Engineer: The target is an HTH marR-type domain-containing protein from Bacteroidota, and the chain shown may be only one domain of it. Its sequence is: MKNSPRENSIGAQMAIALQLMKRRNHQAIANAGLKITMEQLALLEVLSSHGDMNMTELSHTVWKQNANVTRIVDKLESQQLLERKPLEGDRRAYLLCITEKGEQLYKKLIPIVAEVYDDAVSCITKEEEAITISILKKMIKYLS

The binder is a minibinder of 80 residues, and its starting sequence is: SDEEEEDEELEEALEELIEAARELNEAREENDDDDSEEVRRARRKFFKAMLTFLVKFFSRRRGPGSRAGVAAWIRFMYLV

Here is the predicted structure of the unmutated complex.
Amino acid sequence: MKNSPRENSIGAQMAIALQLMKRRNHQAIANAGLKITMEQLALLEVLSSHGDMNMTELSHTVWKQNANVTRIVDKLESQQLLERKPLEGDRRAYLLCITEKGEQLYKKLIPIVAEVYDDAVSCITKEEEAITISILKKMIKYLS
Amino acid sequence: SDEEEEDEELEEALEELIEAARELNEAREENDDDDSEEVRRARRKFFKAMLTFLVKFFSRRRGPGSRAGVAAWIRFMYLV
Repeated sequence: MKNSPRENSIGAQMAIALQLMKRRNHQAIANAGLKITMEQLALLEVLSSHGDMNMTELSHTVWKQNANVTRIVDKLESQQLLERKPLEGDRRAYLLCITEKGEQLYKKLIPIVAEVYDDAVSCITKEEEAITISILKKMIKYLS
Repeated sequence: SDEEEEDEELEEALEELIEAARELNEAREENDDDDSEEVRRARRKFFKAMLTFLVKFFSRRRGPGSRAGVAAWIRFMYLV
């Protein structure tokens, strides 16, 4: 039975909406013939937006443990979407760098992700949007 | 410009949310009881940071269609 009071809470409904949006992003990416996960996309986004960085910096930026990030980086490198470049003067240090192929893929994904979001919120009116923002601000004020 | 200011505020809100998420994870690892005061305080901070991000994101004049909006949304979805 899915009618428990907790399932109808604001928190539960927010979680459900976000999960459904994640699923729609995955489907839209697959429908475009692109083989990239949301975790790979997040790393590409960071490298495209913030530039080259080492493994520790990347892990910090995406809030994940180095081991998990290393696995994703290895997958991206195998797809030639990023590369490890040695730092001059220290062959044990590298920068993680998005490639031209990676930049082109990220640019293709921007409109796909934007369209999924735009479609998901197309069901609400400007008035409903304003009320929602007002409610969130009320909660923020209380929690401050 | 207004758009540059909105982008900076959105990025700042996202960074604060990431830090709050890290603090919550650390509190849960240090406490056996998810109802401890440390965990409850960290959860409140995370929830406030999440709401702040959403307000900044939904208040943008261009919504998620801009490059900066999409970028923030991708990281937010991966985070949560």

Where on the target does it sit, and how solid is the evidence?

Analyst: No measured affinities support anything said here; the structures and the verdicts on binding are all computed. In the model, the binder's three helices cover a largely helical site. Helix 1 lies against target Trp63, which sits in a loop. Helix 2 runs along a nonpolar stretch that includes target Met139, Ile140 and Leu143, and reaches target Tyr117. Helix 3 meets target Leu18, Lys22, Ala42, Glu45 and Val113. The site is therefore mostly greasy, with charged residues such as Glu45, Glu115 and Asp118 among the rest.

Engineer: Start with the loop before helix 3. Give me a call on Pro64Ile: keep, cut, or indifferent?

Analyst: Keep; binding is predicted to improve. Pro64 packs on target Tyr117. Ile64 holds that contact and adds target Ala114. The likely reason is that a larger nonpolar side chain covers more of this greasy patch. The parent sequence now carries Ile64.

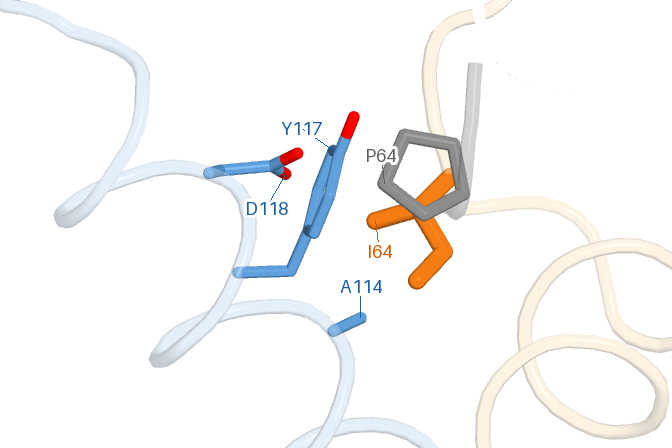
Close-up of Pro64Ile with target Ala114, Tyr117 and Asp118; the old side chain is gray, the new one orange and the target's residues blue. Each close-up shows one of several predicted models, with close polar atoms joined by dashes; only those that persist from model to model count as bonds in the text.

Engineer: Next, the middle of helix 2. Could Leu51Val cost the binder some of its grip on the target?

Analyst: Yes, the modelled grip loosens. Leu51 packs on target Met139 and Ile140. Val51 keeps both and even touches target Leu136, so the contact list alone doesn't explain the loss. Valine is smaller than leucine, and it may simply fill less of this nonpolar surface. The parent sequence keeps Leu51.

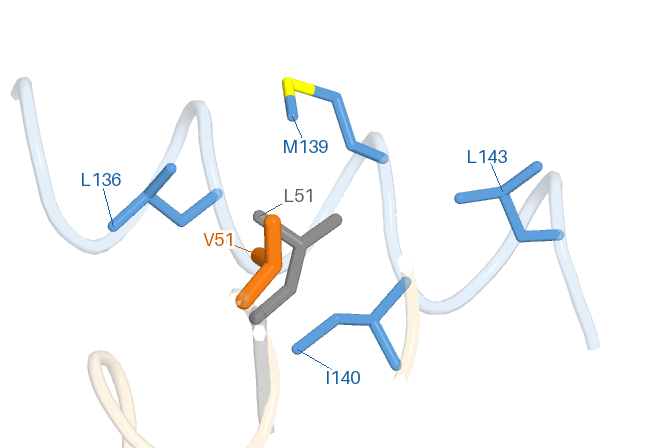
Close-up of Leu51Val with target Leu136, Met139, Ile140 and Leu143.

Engineer: Now two substitutions together on helix 1, Ala21Tyr and Asn25Phe. I'm worried they might wreck binding. Should I be?

Analyst: No, the pair is predicted to leave binding about where it was. Ala21 and Asn25 both pack on target Trp63, and so do Tyr21 and Phe25. Binder Leu79 loses its own contact with Trp63 in this mutant, which may offset whatever the added aromatic bulk brings. Neither substitution is carried forward.

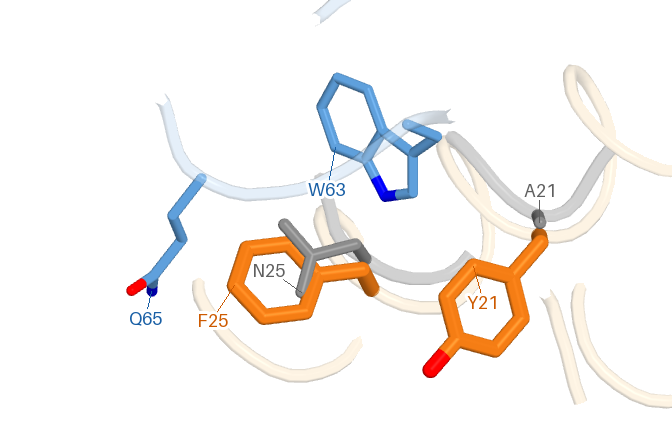
Close-up of Ala21Tyr and Asn25Phe with target Trp63 and Gln65.

Engineer: Another pair: Arg22His on helix 1 and Val55Pro on helix 2. Keep, cut, or indifferent?

Analyst: Cut; binding is predicted to be far worse. In the parent sequence, Arg22 packs on target His60 and Trp63 and hydrogen-bonds to the backbone of His60, while Val55 packs on target Leu136, Lys137 and Ile140. In the mutant, the model can't place either new side chain reliably. Proline tends to break a helix, so Val55Pro is a plausible culprit, but the two aren't tested apart. The parent sequence stands.

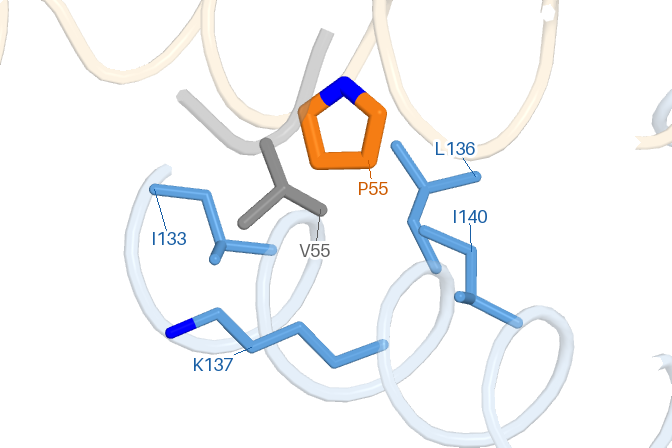
Close-up of Val55Pro with target Ile133, Leu136, Lys137 and Ile140.

Engineer: Could Glu15Gly on helix 1, combined with Arg44Tyr on helix 2, cost the binder some of its grip?

Analyst: Yes, the expected grip is weaker. Glu15 makes only marginal contact with target His50, and Gly15 makes none that lasts. Arg44 packs on target Leu143, and Tyr44 does too, with a hydrogen bond to that residue's backbone. The contacts at 44 look sound, so they don't account for the drop. Glycine loosens helices, which may matter at 15, but the pair leaves that open. Both substitutions are dropped.

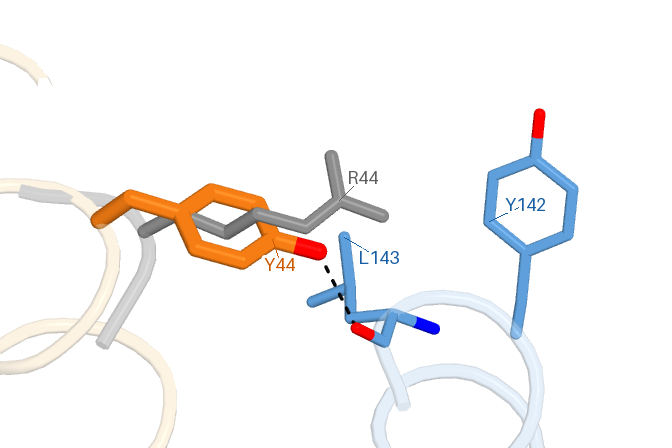
Close-up of Arg44Tyr with target Tyr142 and Leu143.

Engineer: Then Ile64Gly in the loop, with Met77Gln on helix 3. I'm worried this might wreck binding. Should I be?

Analyst: Yes, binding is predicted to worsen. Ile64 covers target Ala114 and Tyr117; Gly64 has no side chain to do so and only grazes target Asp118. Gln77 still packs on target Lys22 and Met38, but it trades the backbone hydrogen bond to Lys22 for a hydrogen bond to target Asn25. Losing nonpolar cover at 64 probably hurts, though the share owed to each substitution is unknown. The parent sequence keeps Ile64 and Met77.

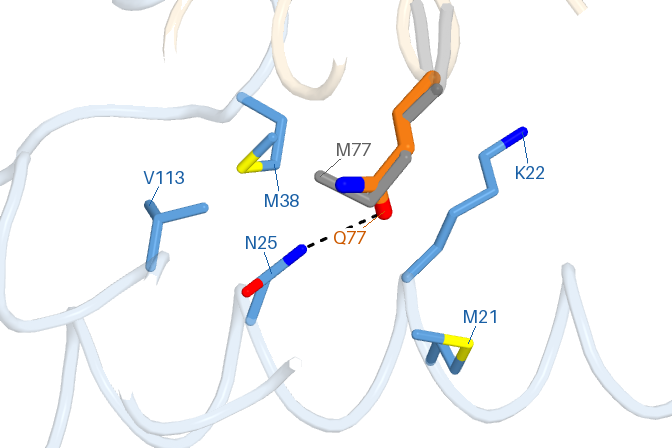
Close-up of Met77Gln with target Met21, Lys22, Asn25, Met38 and Val113.

Engineer: A single substitution near the end of helix 1: Glu29Ala. Keep, cut, or indifferent?

Analyst: Indifferent; predicted binding is flat. Glu29 makes only a glancing contact with target Gln65, and Ala29 makes no steady one. With so little at stake, it makes sense that removing the charge changes little. The parent sequence keeps Glu29.

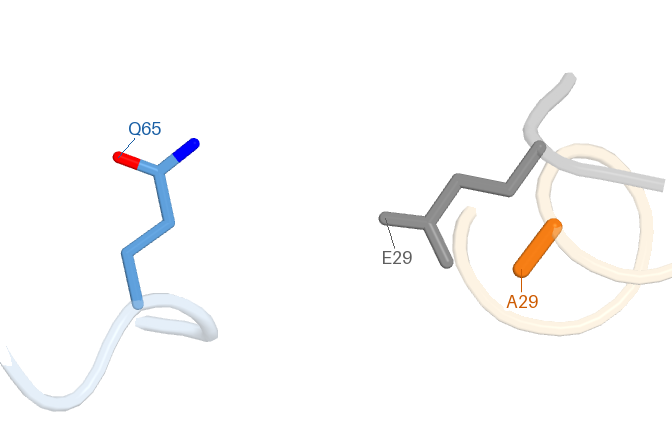
Close-up of Glu29Ala with target Gln65.

Engineer: Could Phe76Val and Met77Val, side by side on helix 3, cost the binder some of its grip?

Analyst: Yes, and by a large margin in the predictions. Phe76 packs on target Leu18. Met77 packs on target Lys22 and Met38, and its backbone hydrogen-bonds to Lys22. With both changed to valine, the model no longer places either residue reliably. Two large nonpolar side chains shrink at once, which may leave this end of the helix poorly anchored. Which one matters more can't be told. Both substitutions are rejected.

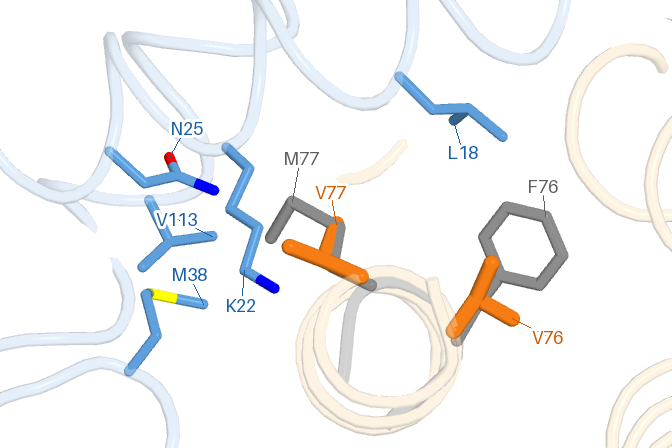
Close-up of Phe76Val and Met77Val with target Leu18, Lys22, Asn25, Met38 and Val113.

Engineer: Back to position 51, this time with Leu51Trp plus Ala71His on helix 3. I'm worried the pair might wreck binding. Should I be?

Analyst: Yes, it is expected to bind less well. Trp51 gains contacts, packing on target Met14 and Leu136 as well as Met139 and Ile140. His71 still packs on target Glu45 and adds a hydrogen bond to it. Yet binder Phe47 loses its packing on target Met139 and Leu143. Tryptophan's bulk may crowd out that neighbor, though His71 can't be cleared of blame. Leu51 and Ala71 stay.

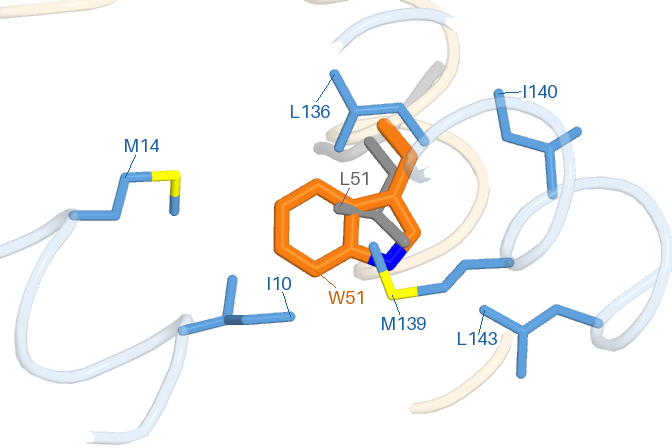
Close-up of Leu51Trp with target Ile10, Met14, Leu136, Met139, Ile140 and Leu143.

Engineer: Phe58Asn on helix 2 and Phe76Met on helix 3, made together: keep, cut, or indifferent?

Analyst: Cut; predicted binding worsens. Phe58 packs on target Tyr117, Ile133 and Leu136. Asn58 holds on to Ile133 and hydrogen-bonds to Tyr117, but loses Leu136. Met76 keeps the contact with target Leu18. A small polar side chain probably suits this greasy spot less well than phenylalanine, but Phe76Met may contribute too. The parent sequence keeps both phenylalanines.

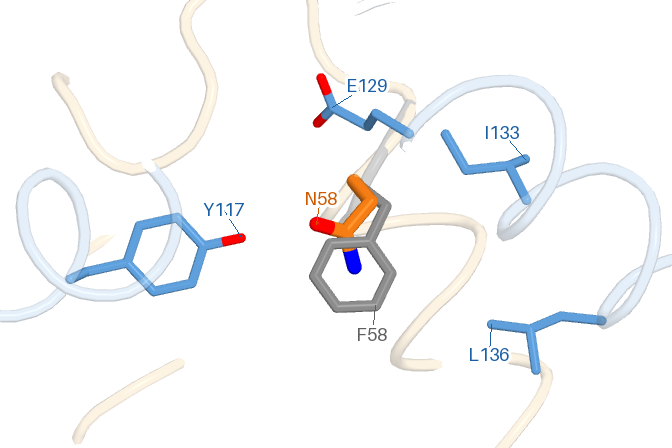
Close-up of Phe58Asn with target Tyr117, Glu129, Ile133 and Leu136.

Engineer: Could Arg75Gln on helix 3, with Val80Thr at the C-terminus, cost the binder some of its grip?

Analyst: No, the grip is predicted to tighten. Arg75 has a salt bridge with target Glu45, packs on Glu45 and Val46, and hydrogen-bonds to the backbone of target Thr61. Gln75 gives up the salt bridge but hydrogen-bonds to Glu45 and to the backbone of target Ala42. Residue 80 makes only marginal contact with target Leu18 and Lys22 either way. A neutral side chain that still hydrogen-bonds seems to serve here, though the contacts don't show why it does better, and the pair isn't separated. The parent sequence now carries Ile64, Gln75 and Thr80.

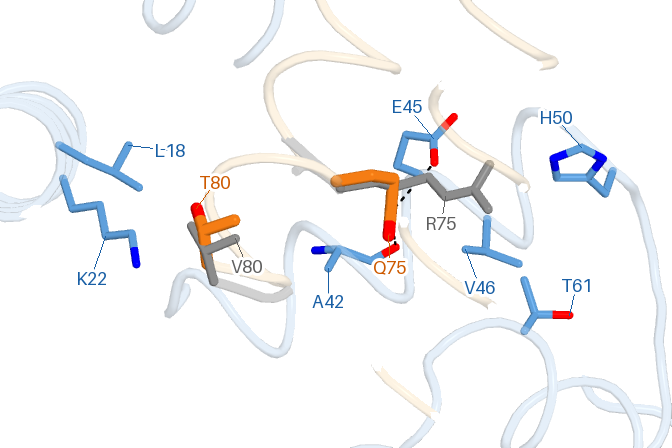
Close-up of Arg75Gln and Val80Thr with target Leu18, Lys22, Ala42, Glu45, Val46, His50 and Thr61.

Engineer: Leu79Lys, by itself near the end of helix 3. I'm worried it might wreck binding. Should I be?

Analyst: Yes, the predictions have it binding worse. Leu79 packs on target Trp63; Lys79 does too, and adds target Val62. So the contacts don't reveal a loss. One possible reason is that a charged side chain is a poorer partner than leucine for these nonpolar neighbors. Leu79 remains.

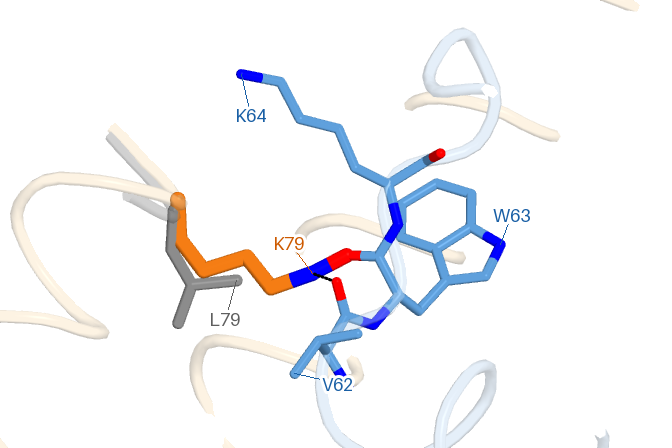
Close-up of Leu79Lys with target Val62, Trp63 and Lys64.

Engineer: Ala21Val on helix 1 with Leu51Met on helix 2: keep, cut, or indifferent?

Analyst: Indifferent; binding is predicted to hold level. Val21 packs on target Trp63 just as Ala21 does. Leu51 packs on target Met14, Met139 and Ile140; Met51 keeps the last two and swaps Met14 for Leu136. Methionine is nonpolar and similar in size to leucine, which may be why little changes. Neither substitution is adopted.

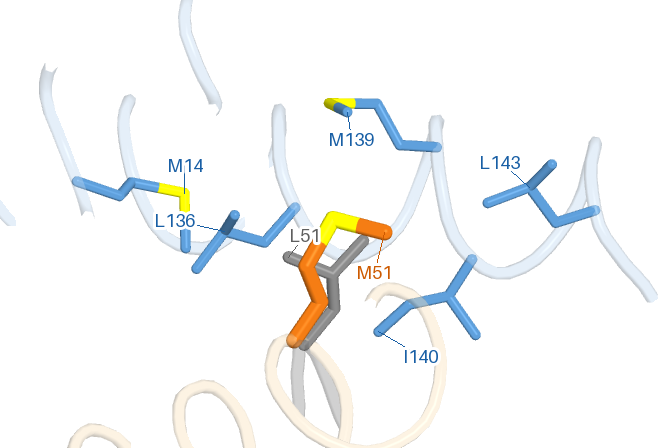
Close-up of Leu51Met with target Met14, Leu136, Met139, Ile140 and Leu143.

Engineer: Could Phe58Met on helix 2, joined by Val70Ser on helix 3, cost the binder some of its grip?

Analyst: No, the modelled grip stays about as before. Phe58 packs on target Tyr117 and Ile133; Met58 keeps Ile133 and exchanges Tyr117 for target Thr132. Val70 packs on target Ile110, Val113 and Ala114, whereas Ser70 only brushes Ile110 and Ala114. Met58 is still large and nonpolar, which may help hold the level, but the contacts don't explain why the weaker contact at 70 costs so little. The parent sequence is unchanged.

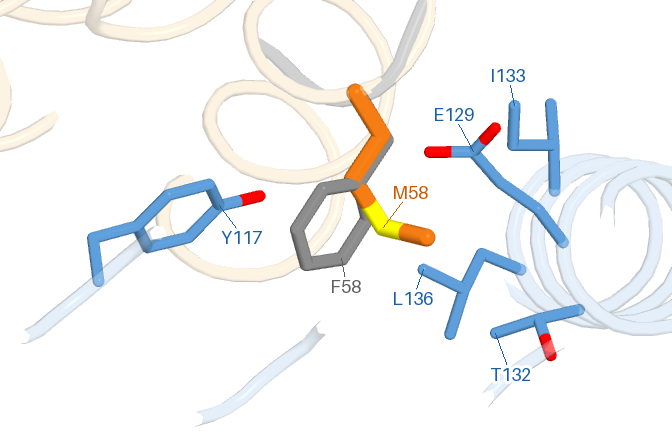
Close-up of Phe58Met with target Tyr117, Glu129, Thr132, Ile133 and Leu136.

Engineer: Ala21Lys on helix 1 and Gly65Arg in the loop before helix 3. I'm worried the two might wreck binding. Should I be?

Analyst: No, together they are predicted to enhance it. Lys21 packs on target Trp63, as Ala21 does. Gly65 has no steady contact with the target, while Arg65 packs on target Ala114 and forms salt bridges with target Glu115 and Asp118. A positive charge facing two negative ones is a likely source of the gain, but no mutant tests Arg65 without Lys21. Both join Ile64, Gln75 and Thr80 in the parent sequence.

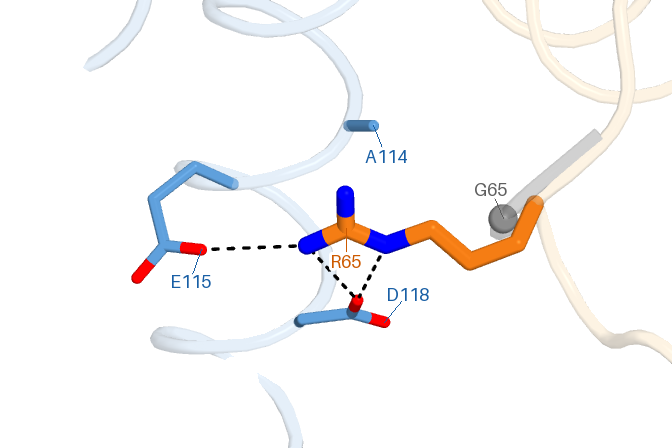
Close-up of Gly65Arg with target Ala114, Glu115 and Asp118.

Engineer: Asp35Asn in the loop after helix 1, plus Met77Leu on helix 3: keep, cut, or indifferent?

Analyst: Indifferent; predicted binding barely moves. Residue 35 has no steady target contact before or after. Met77 packs on target Lys22, Asn25 and Met38; Leu77 keeps Lys22 and Met38, along with the backbone hydrogen bond to Lys22. Leucine is also nonpolar and close in size, so it probably fills the same role. The parent sequence keeps Asp35 and Met77.

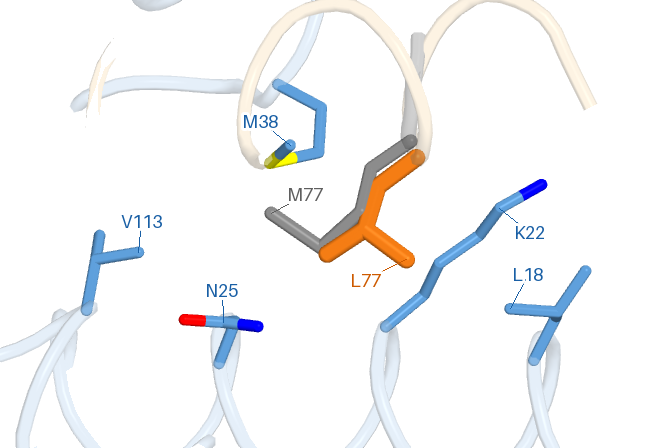
Close-up of Met77Leu with target Leu18, Lys22, Asn25, Met38 and Val113.

Engineer: Could Thr52Phe on helix 2, with Thr80Gln at the C-terminus, cost the binder some of its grip?

Analyst: Yes, the grip is predicted to loosen. Thr52 only skims target Ile140, while Phe52 packs on it. Thr80 hydrogen-bonds through its backbone to target Lys22; Gln80 loses that bond and packs on target Leu18 instead. Binder Lys48 also loses its packing and hydrogen bond with target Ser144. Those lost polar contacts may outweigh the new packing, but the pair can't be split. Both substitutions are left out.

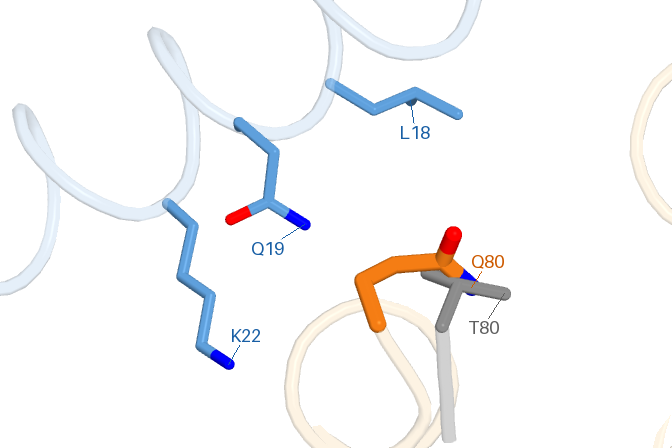
Close-up of Thr80Gln with target Leu18, Gln19 and Lys22.

Engineer: So which sequence is the overall best?

Analyst: The parent sequence as it stands, with Pro64Ile, Ala21Lys, Gly65Arg, Arg75Gln and Val80Thr. It is predicted to bind far better than the starting design. Its sequence is: SDEEEEDEELEEALEELIEAKRELNEAREENDDDDSEEVRRARRKFFKAMLTFLVKFFSRRRGIRSRAGVAAWIQFMYLT

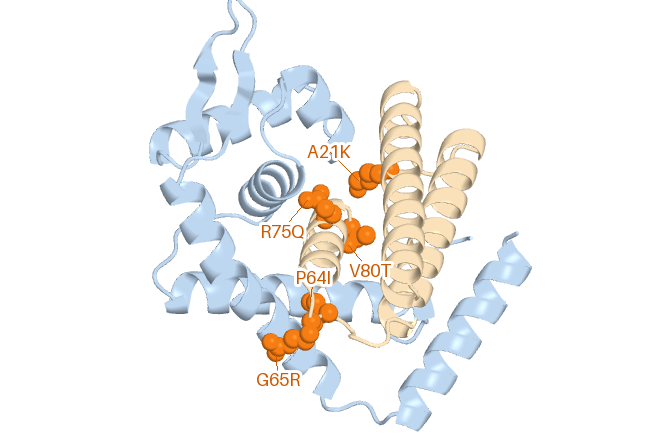
The whole final complex, with the target pale blue, the binder pale orange, and the side chains that differ from the start shown as orange spheres.

Engineer: What does this target want from a binder?

Analyst: Above all, the predictions favor well-sized nonpolar side chains on helices 2 and 3. At 51, facing target Met139 and Ile140, leucine does best: valine alone is worse, methionine holds level in a pair, and tryptophan falls in a pair. At 58, near target Ile133, phenylalanine or methionine looks suitable and asparagine doesn't, though each was tested with a partner. At 76 and 77, by target Leu18, Lys22 and Met38, keep phenylalanine and methionine. Leucine at 77 seems tolerable, while changing both to valine is among the costliest moves. At 79, beside target Trp63, leucine is favored over lysine.

In the loop, isoleucine at 64 is favored over proline against target Ala114 and Tyr117, and glycine there looks risky. Arginine at 65 suits the acidic pair Glu115 and Asp118, with the caveat that it arrives alongside Lys21. At 75, glutamine hydrogen-bonding to target Glu45 and Ala42 is favored over arginine, again with a partner change.

Position 21 is forgiving: every side chain tried there still packs on target Trp63. Position 29 tolerates alanine.

What to avoid is proline within helix 2, shrinking neighboring anchors together, and judging a substitution by its new contacts alone. Trp51, Lys79 and Phe52 all gain packing in mutants predicted to bind worse.